Target: bacterial enoyl-(acyl carrier protein) reductase.

Target sequence: MTSNTIMPGPTLSENVYQIIDRLFPDDLPFSEKENQFMAANLPQSELQRFIRPFEIGRLVAFLSSPYATAFKGSPIRMDGGMVPTIF

Starting binder: QNERVFRSRIVINFGYGKADTTPPLLEAIQDLRDAYKLNGYAFDVEPDPDDDDDDDVVTLLIRTRPL

Predicted complex (target, then binder):
Amino acid sequence: MTSNTIMPGPTLSENVYQIIDRLFPDDLPFSEKENQFMAANLPQSELQRFIRPFEIGRLVAFLSSPYATAFKGSPIRMDGGMVPTIF
Amino acid sequence: QNERVFRSRIVINFGYGKADTTPPLLEAIQDLRDAYKLNGYAFDVEPDPDDDDDDDVVTLLIRTRPL
């Protein structure tokens, strides 16, 4: 049995979607609203978008596979470059 | 027959927004379960009996087994 920890960065959720959608004009696509929000509020992000839950799900699937048995007790940061460290 | 069952405990530390983020995460994992089934594996997500009530942490117990 393996046990590992995923540490995602800012992740898109229904509440986050609604907050951002309401801050910008109705005629902007959500991708533009999101990008402007990130630039103003989270400029330290290299990704400049929110992580999607399916991206976390992909990592969960890999870590649960027989191909990931070398990951034992690992902290795995997937934050889109929010933290400027190599660990 | 379950000789080839692979068990994983996955802790996801969101830091914020666990309750809002958990439903779309579980949906995405279920979609991957369907893909695994097509590749000859079952991929089961179960409640972790050691899960605590931390609002920022999701704990999943996952079993992967050949079909």

The structures here are predictions, and every statement about binding is drawn from them rather than from measurement.

## Mutant 1: Ser8Lys + Arg9Met

On the binder's first strand, Ser8 hydrogen-bonds to target Thr2 and touches Ser64. Binder Arg9 lies against target Met1 and Ser3 and pairs its backbone with Thr2 and Asn4. Predicted affinity falls, so the start remains the working design.

Lys8 reaches the backbone of target Leu63 and Ser65, but binder positions 7 and 9 both lose their pairing with target Thr2. The frayed strand probably outweighs the new bonds.

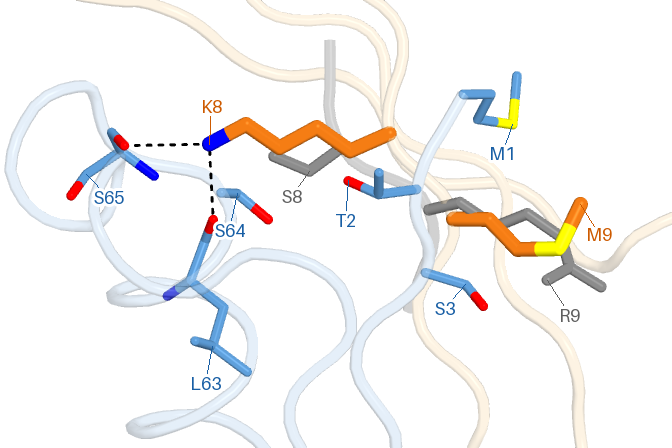
Ser8Lys + Arg9Met, with old side chains in gray, new ones in orange and target residues, including Thr2, Ser3 and Ser64, in blue. Each close-up shows one of several predicted models, with close polar atoms joined by dashes; the discussion ignores those that don't recur across predictions.

## Mutant 2: Arg9Gln + Ile29Val

Binder Arg9 rests on target Met1 and Ser3, while Ile29, in the binder's helix, meets target Val60. The mutant ranks about the same and is not kept.

Gln9 preserves the backbone pairing and hydrogen-bonds to target Ser3, and Val29 touches target Gly57 and Val60. A long polar side chain and a smaller hydrophobic one appear to be adequate substitutes.

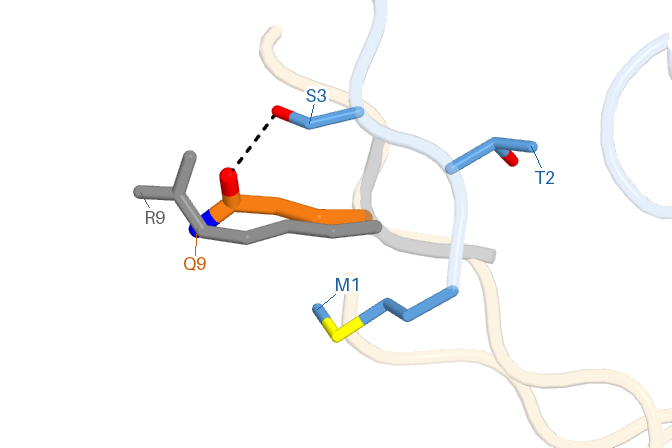
Arg9Gln beside target Met1, Thr2 and Ser3.

## Mutant 3: Arg7Phe + Ser8Pro

Binder Arg7 touches target Met1 and pairs with the backbone of Thr2, to which binder Ser8 also hydrogen-bonds. The result is a predicted loss.

The mutant cannot be placed reliably on the target. Proline lacks a backbone NH and fits poorly in strands, which may be the cause, though Phe7 could contribute.

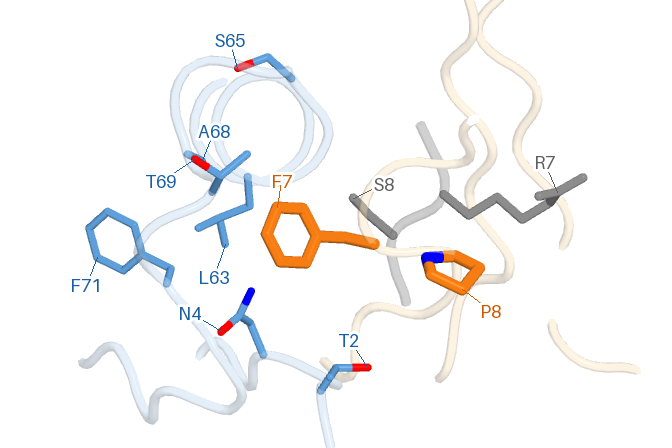
Arg7Phe + Ser8Pro, with target Thr2, Asn4, Leu63 and Ser65.

## Mutant 4: Ile62Val

Ile62, on the binder's third strand, sits against target Ser64. Predicted affinity is essentially unchanged, and the swap is dropped.

Val62 makes the same contact, so the extra methyl group of isoleucine seems to add little.

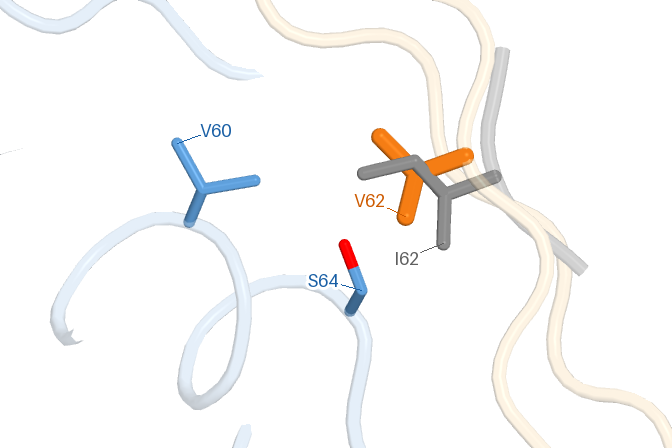
Ile62Val near target Val60 and Ser64.

## Mutant 5: Asn13Pro + Tyr36Phe

Asn13, in the loop after the binder's first strand, pairs with the backbone of target Ile6. In the binder's helix, Tyr36 touches target Ala61 and hydrogen-bonds to its backbone. This mutant is predicted to bind more tightly and becomes the working design.

Pro13 meets target Gly9 and Phe36 stays on target Ala61, neither keeping its hydrogen bond. The binder shifts, pairing its Val5 with target Thr2 while its Ser8 leaves target Thr2 and Ser64. A stiffer loop or a more hydrophobic helix face may help, but the effects cannot be separated.

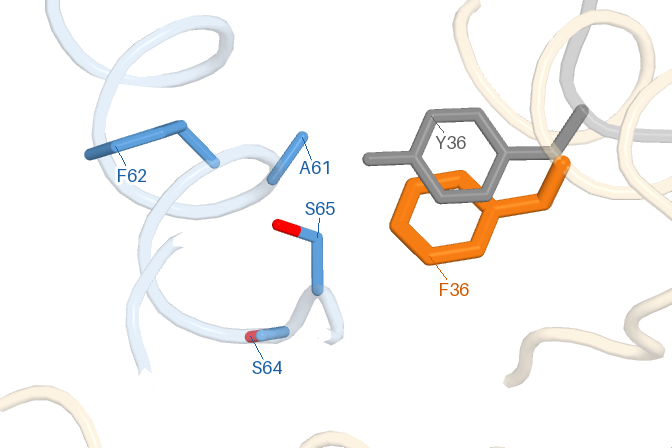
Tyr36Phe with target Ala61, Phe62, Ser64 and Ser65.

## Mutant 6: Thr21Leu + Leu32Gln

In the working design's helix, Thr21 has no lasting contact and Leu32 only grazes target Gly57, Arg58 and Ala61. Predicted affinity rises, and both swaps are carried forward.

Leu21 lies against target Thr11 and Ser13, and Gln32 against target Arg58 and Ala61. The binder moves again, returning its Ser8 to target Thr2 and Ser64 and releasing its Val5. Leucine may fill a gap, and glutamine may suit the polar surroundings of the target's arginine, though neither is tested alone.

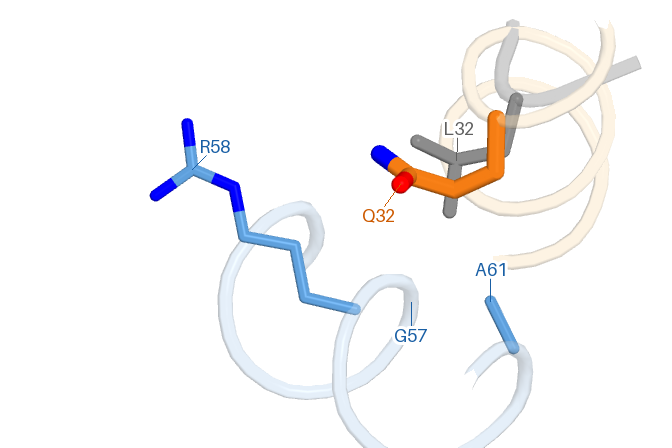
Leu32Gln beside target Gly57, Arg58 and Ala61.

## Mutant 7: Arg9Met

Binder Arg9 still covers target Met1 and Ser3 and pairs with Thr2 and Asn4. With methionine as the only change, the design ranks worse.

Met9 keeps all these contacts, so they do not explain the result. Elsewhere, binder Ile12 leaves target Ile6 while other contacts form. This position may prefer a polar or charged tip.

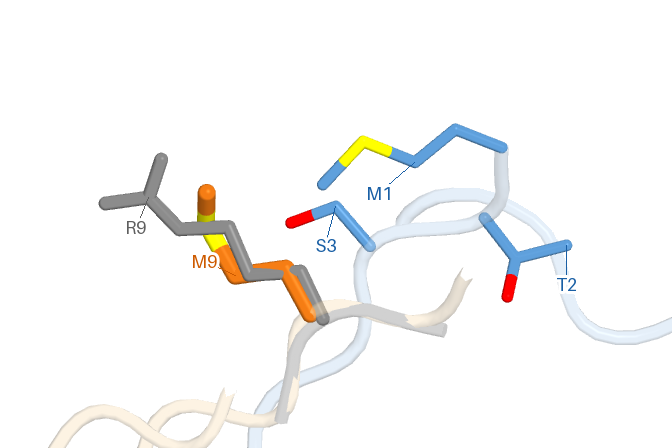
Arg9Met with target Met1, Thr2 and Ser3.

## Mutant 8: Phe6Trp + Val11Leu

On the binder's first strand, Phe6 touches target Pro66, while Val11 touches target Thr5 and pairs with Asn4 and Ile6. Predicted affinity holds level, and the working design stays.

Trp6 contacts target Thr2, Ser64 and Ser65, hydrogen-bonding to the Ser64 backbone. Leu11 reaches target Met7 but loses the pairing with Asn4, and binder Ile10 leaves target Leu63. Gains and losses plausibly cancel.

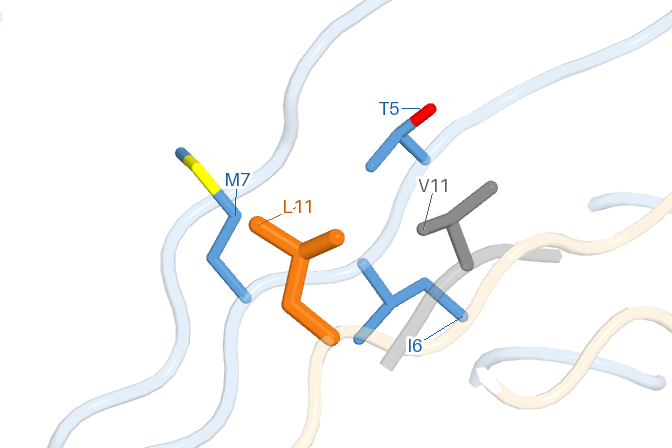
Val11Leu near target Thr5, Ile6 and Met7, with the old binder laid onto the new pose.

## Mutant 9: Arg9Tyr

An aromatic ring replaces the flexible binder side chain lying along target Met1 and Ser3. The predicted loss is large.

Tyr9 retains only the backbone pairing with target Asn4, losing Met1, Thr2 and Ser3. Binder Ile12 and Phe14 also come away from target Ile6 and Ile56, respectively. The rigid ring probably cannot follow the target strand as arginine, glutamine and methionine do.

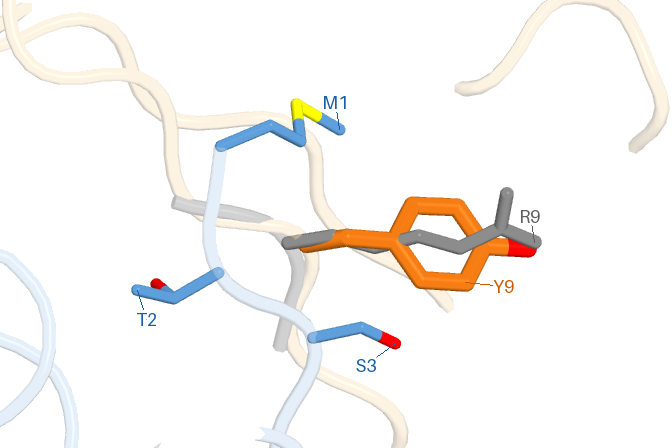
Arg9Tyr beside target Met1, Thr2 and Ser3.

## Mutant 10: Ser8Arg + Leu25Asn

Binder Ser8 hydrogen-bonds to target Thr2 and the Leu63 backbone, and Leu25, in the binder's helix, rests on target Ile56. Predicted affinity is far lower.

Arg8 still touches target Ser64 but loses those bonds, and binder Arg7 unpairs from target Thr2. Asn25 merely brushes target Pro53. Crowding at position 8 and a lost hydrophobic contact at 25 are both likely causes.

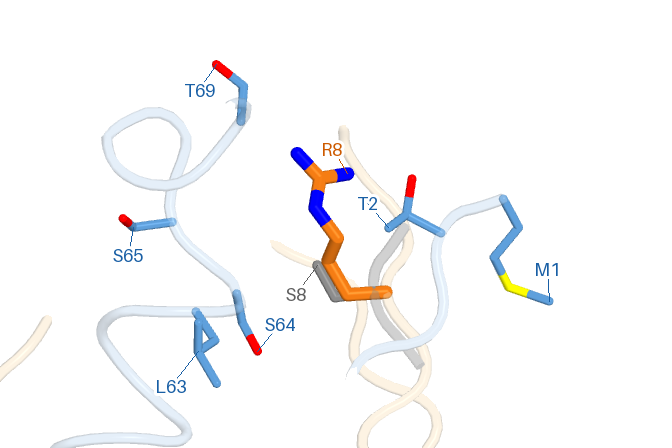
Ser8Arg among target Thr2, Leu63, Ser64 and Ser65.

## Mutant 11: Ser8Ala + Val11Gln

Binder Ser8 bonds to target Thr2 and Leu63, while binder Val11 touches target Thr5 and pairs with Asn4 and Ile6. The mutant is predicted to bind more weakly.

In a shifted pose, Ala8 touches target Val60 and makes no hydrogen bond. Gln11 gains target Met7 and loses Asn4. Leu11 makes the same trade in mutant 8 with no net predicted cost, which hints that the missing serine hydroxyl matters.

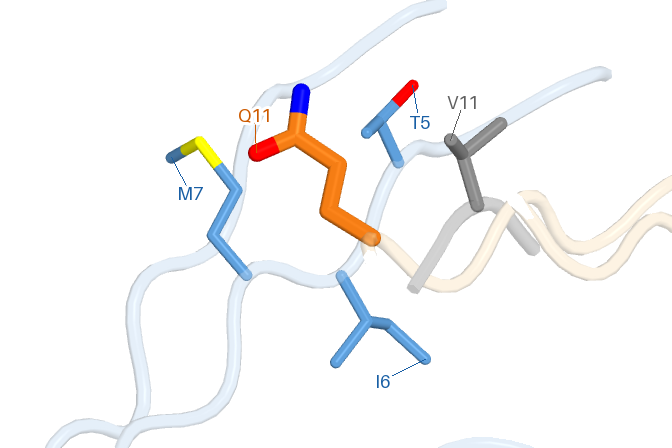
Val11Gln near target Thr5, Ile6 and Met7, with the old binder superimposed on the new pose.

## Mutant 12: Pro13Asn + Phe36Ser

In the working design, Pro13 touches target Thr5 and Phe36 covers target Ala61. The mutant ranks far worse.

Asn13 recovers its backbone bond to target Ile6, but Ser36 finds no stable partner, and binder Gln32 also leaves target Ala61. Removing the ring probably uncovers that part of the target helix, although a looser loop may share the blame.

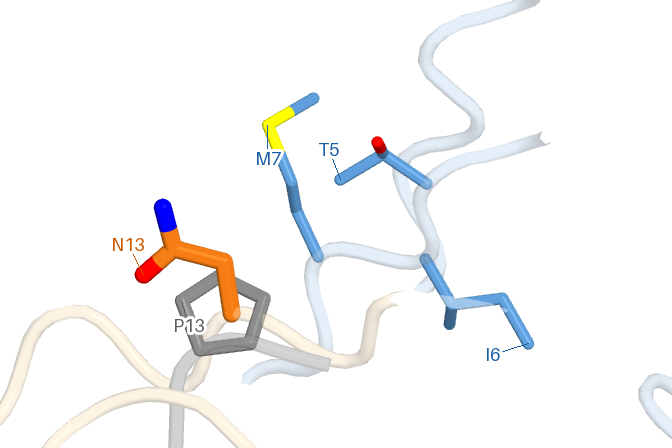
Pro13Asn with target Thr5, Ile6 and Met7.

## Mutant 13: Ile10Met

Binder Ile10 sits between the target's strand and helix, touching Ile6, Val60 and Leu63. Predicted affinity falls sharply.

Met10 keeps only target Ile6, which binder Ile12 no longer touches. Being hydrophobic is apparently not enough: branched isoleucine seems to fill this site in a way that flexible methionine does not.

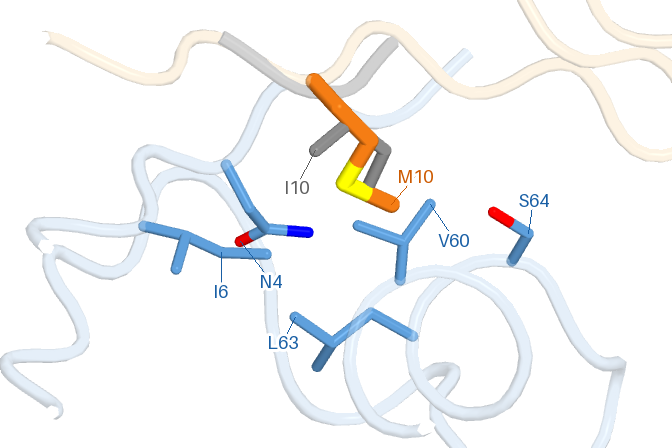
Ile10Met among target Ile6, Val60 and Leu63.

## Mutant 14: Ser8Glu + Ile10Phe

Binder Ser8 bonds to target Thr2 and Leu63, and binder Ile10 occupies the target's Ile6, Val60 and Leu63 patch. Together the swaps bring a large predicted loss.

No trustworthy pose emerges, so contacts offer no explanation. Either larger side chain might crowd the interface, and glutamate might also bury a charge.

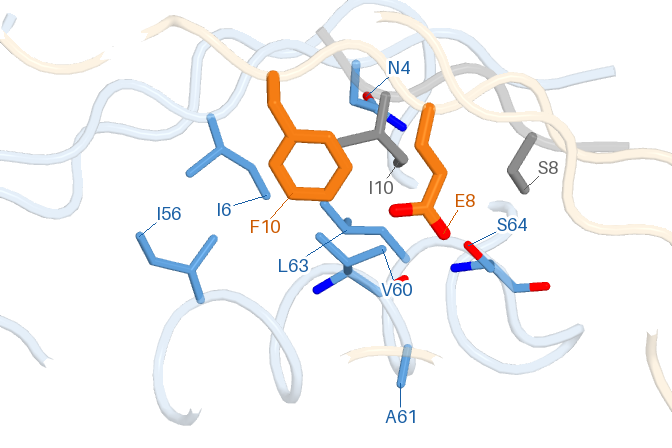
Ser8Glu + Ile10Phe laid onto the earlier design's pose, near target Ile6, Val60, Leu63 and Ser64.

## Mutant 15: Val11Ala + Asp20Val

Binder Val11 pairs with target Asn4 and Ile6, and Asp20, early in the binder's helix, hydrogen-bonds to target Asn15. This mutant is predicted to bind far more weakly.

Val20 hardly reaches target Ser13 and Asn15, while Ala11 keeps its bond to target Ile6 and touches Met7. The strand slides, pairing binder Arg7 and Arg9 with target Asn4 and Ile6. Valine's side chain cannot hydrogen-bond, a likely cost, but neither swap is isolated.

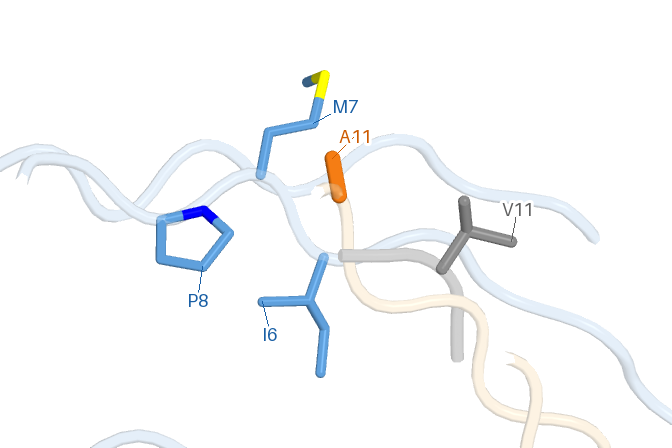
Val11Ala near target Ile6, Met7 and Pro8, with the old binder laid onto the new pose.

## Mutant 16: Leu21Val + Ala28Ser

Along the binder's helix, Leu21 meets target Thr11 and Ser13, and Ala28 meets target Phe54. Predicted affinity is much lower.

The mutant's placement is too uncertain to read contacts from. Valine shortens the reach, serine puts a hydroxyl at a nonpolar contact, and both favor helices less than the residues they replace. Any of these could contribute.

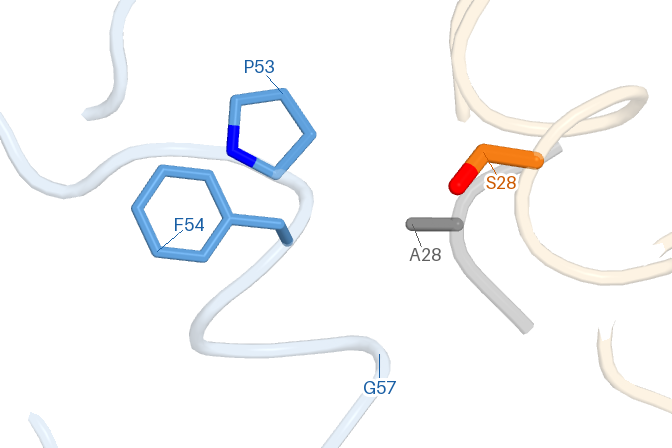
Ala28Ser placed on the earlier design's pose, beside target Pro53, Phe54 and Gly57.

## Mutant 17: Val11Asp

A charge replaces binder Val11, which leans on target Thr5 and pairs with Asn4 and Ile6. Predicted affinity is about the same, and valine stays.

Asp11 loses target Thr5 but keeps the pairing. This position seems to work mainly through its backbone, which suggests that the accompanying swaps matter more in mutants 11 and 15.

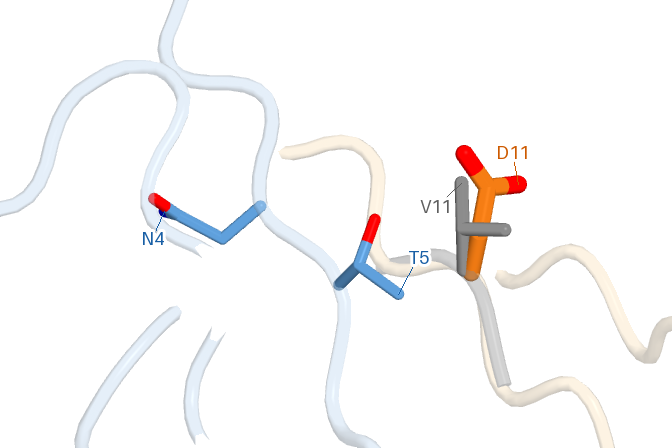
Val11Asp beside target Asn4 and Thr5.

## Mutant 18: Tyr16Gln

Tyr16, in the loop before the binder's helix, has no consistent contact with the target. The swap gives a predicted gain and is kept.

Gln16 hydrogen-bonds to the backbone of target Thr11. The pose shifts, with binder Val5 pairing with target Thr2 and binder Ser8 leaving target Thr2 and Ser64. Glutamine may anchor the loop more readily, but Tyr16 also bonds to that backbone in mutants 7 and 8, so the bond is unlikely to be the whole explanation.

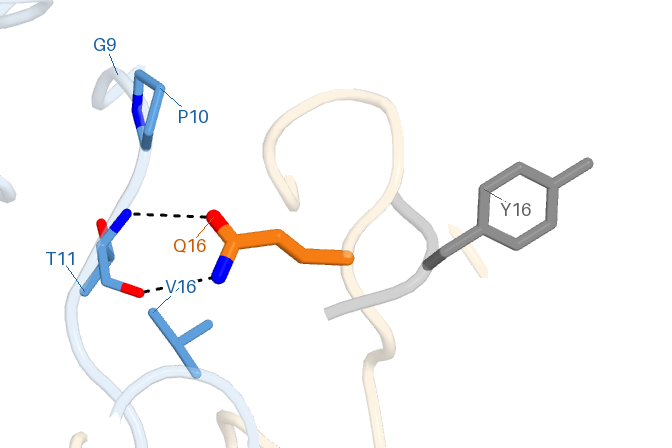
Tyr16Gln near target Gly9, Pro10, Thr11 and Val16, with the old binder superimposed on the new pose.

## The final design

Mutant 18 is the best design overall, carrying Asn13Pro + Tyr16Gln + Thr21Leu + Leu32Gln + Tyr36Phe. It ranks far better than the start, and its interface is predicted with confidence.

Final sequence: QNERVFRSRIVIPFGQGKADLTPPLLEAIQDQRDAFKLNGYAFDVEPDPDDDDDDDVVTLLIRTRPL

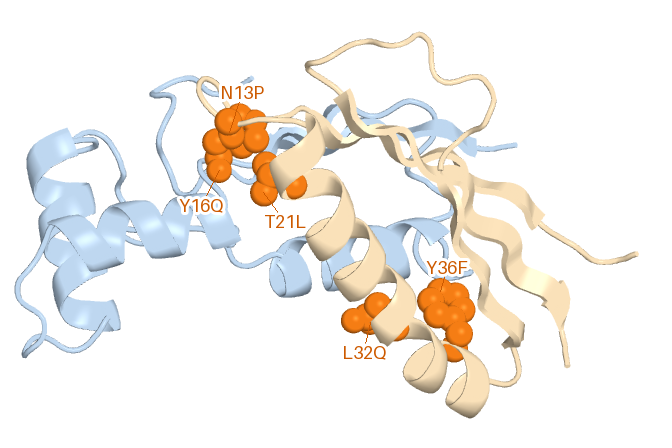
The whole final complex, with the target in pale blue, the binder in pale orange and side chains that differ from the start as orange spheres.

## What this target wants

The predictions favor a binder strand that pairs with target Thr2, Asn4 and Ile6, beside a helix covering the target from Pro53 to Ser64. The strand's register varies, and in the final design binder positions 5, 7, 9 and 11 supply the pairing. Its side-chain preferences come from earlier poses and may not all transfer, since binder Ile10 ends on target Pro8 and binder Ser8 on target Val60.

On that strand, the predictions favor isoleucine over methionine at position 10. Position 9 suits a long polar side chain, arginine or possibly glutamine, rather than methionine or especially tyrosine. Position 11 tolerates side chains as different as valine and aspartate. Serine is the safest choice at 8, where every replacement ranks worse, though always alongside another swap.

In the binder's loop and helix, the predictions favor Gln16 near target Thr11, along with Pro13 plus Phe36 and Leu21 plus Gln32, which are supported only as pairs. Paired swaps also point to a hydrogen-bonding Asp20 facing target Asn15, and nonpolar residues at binder positions 25, 28 and 29 over target Pro53, Ile56 and Val60. The changes to avoid, on these predictions, are bulk or proline at position 8, small polar residues on the helix's hydrophobic face, and loss of the ring at 36.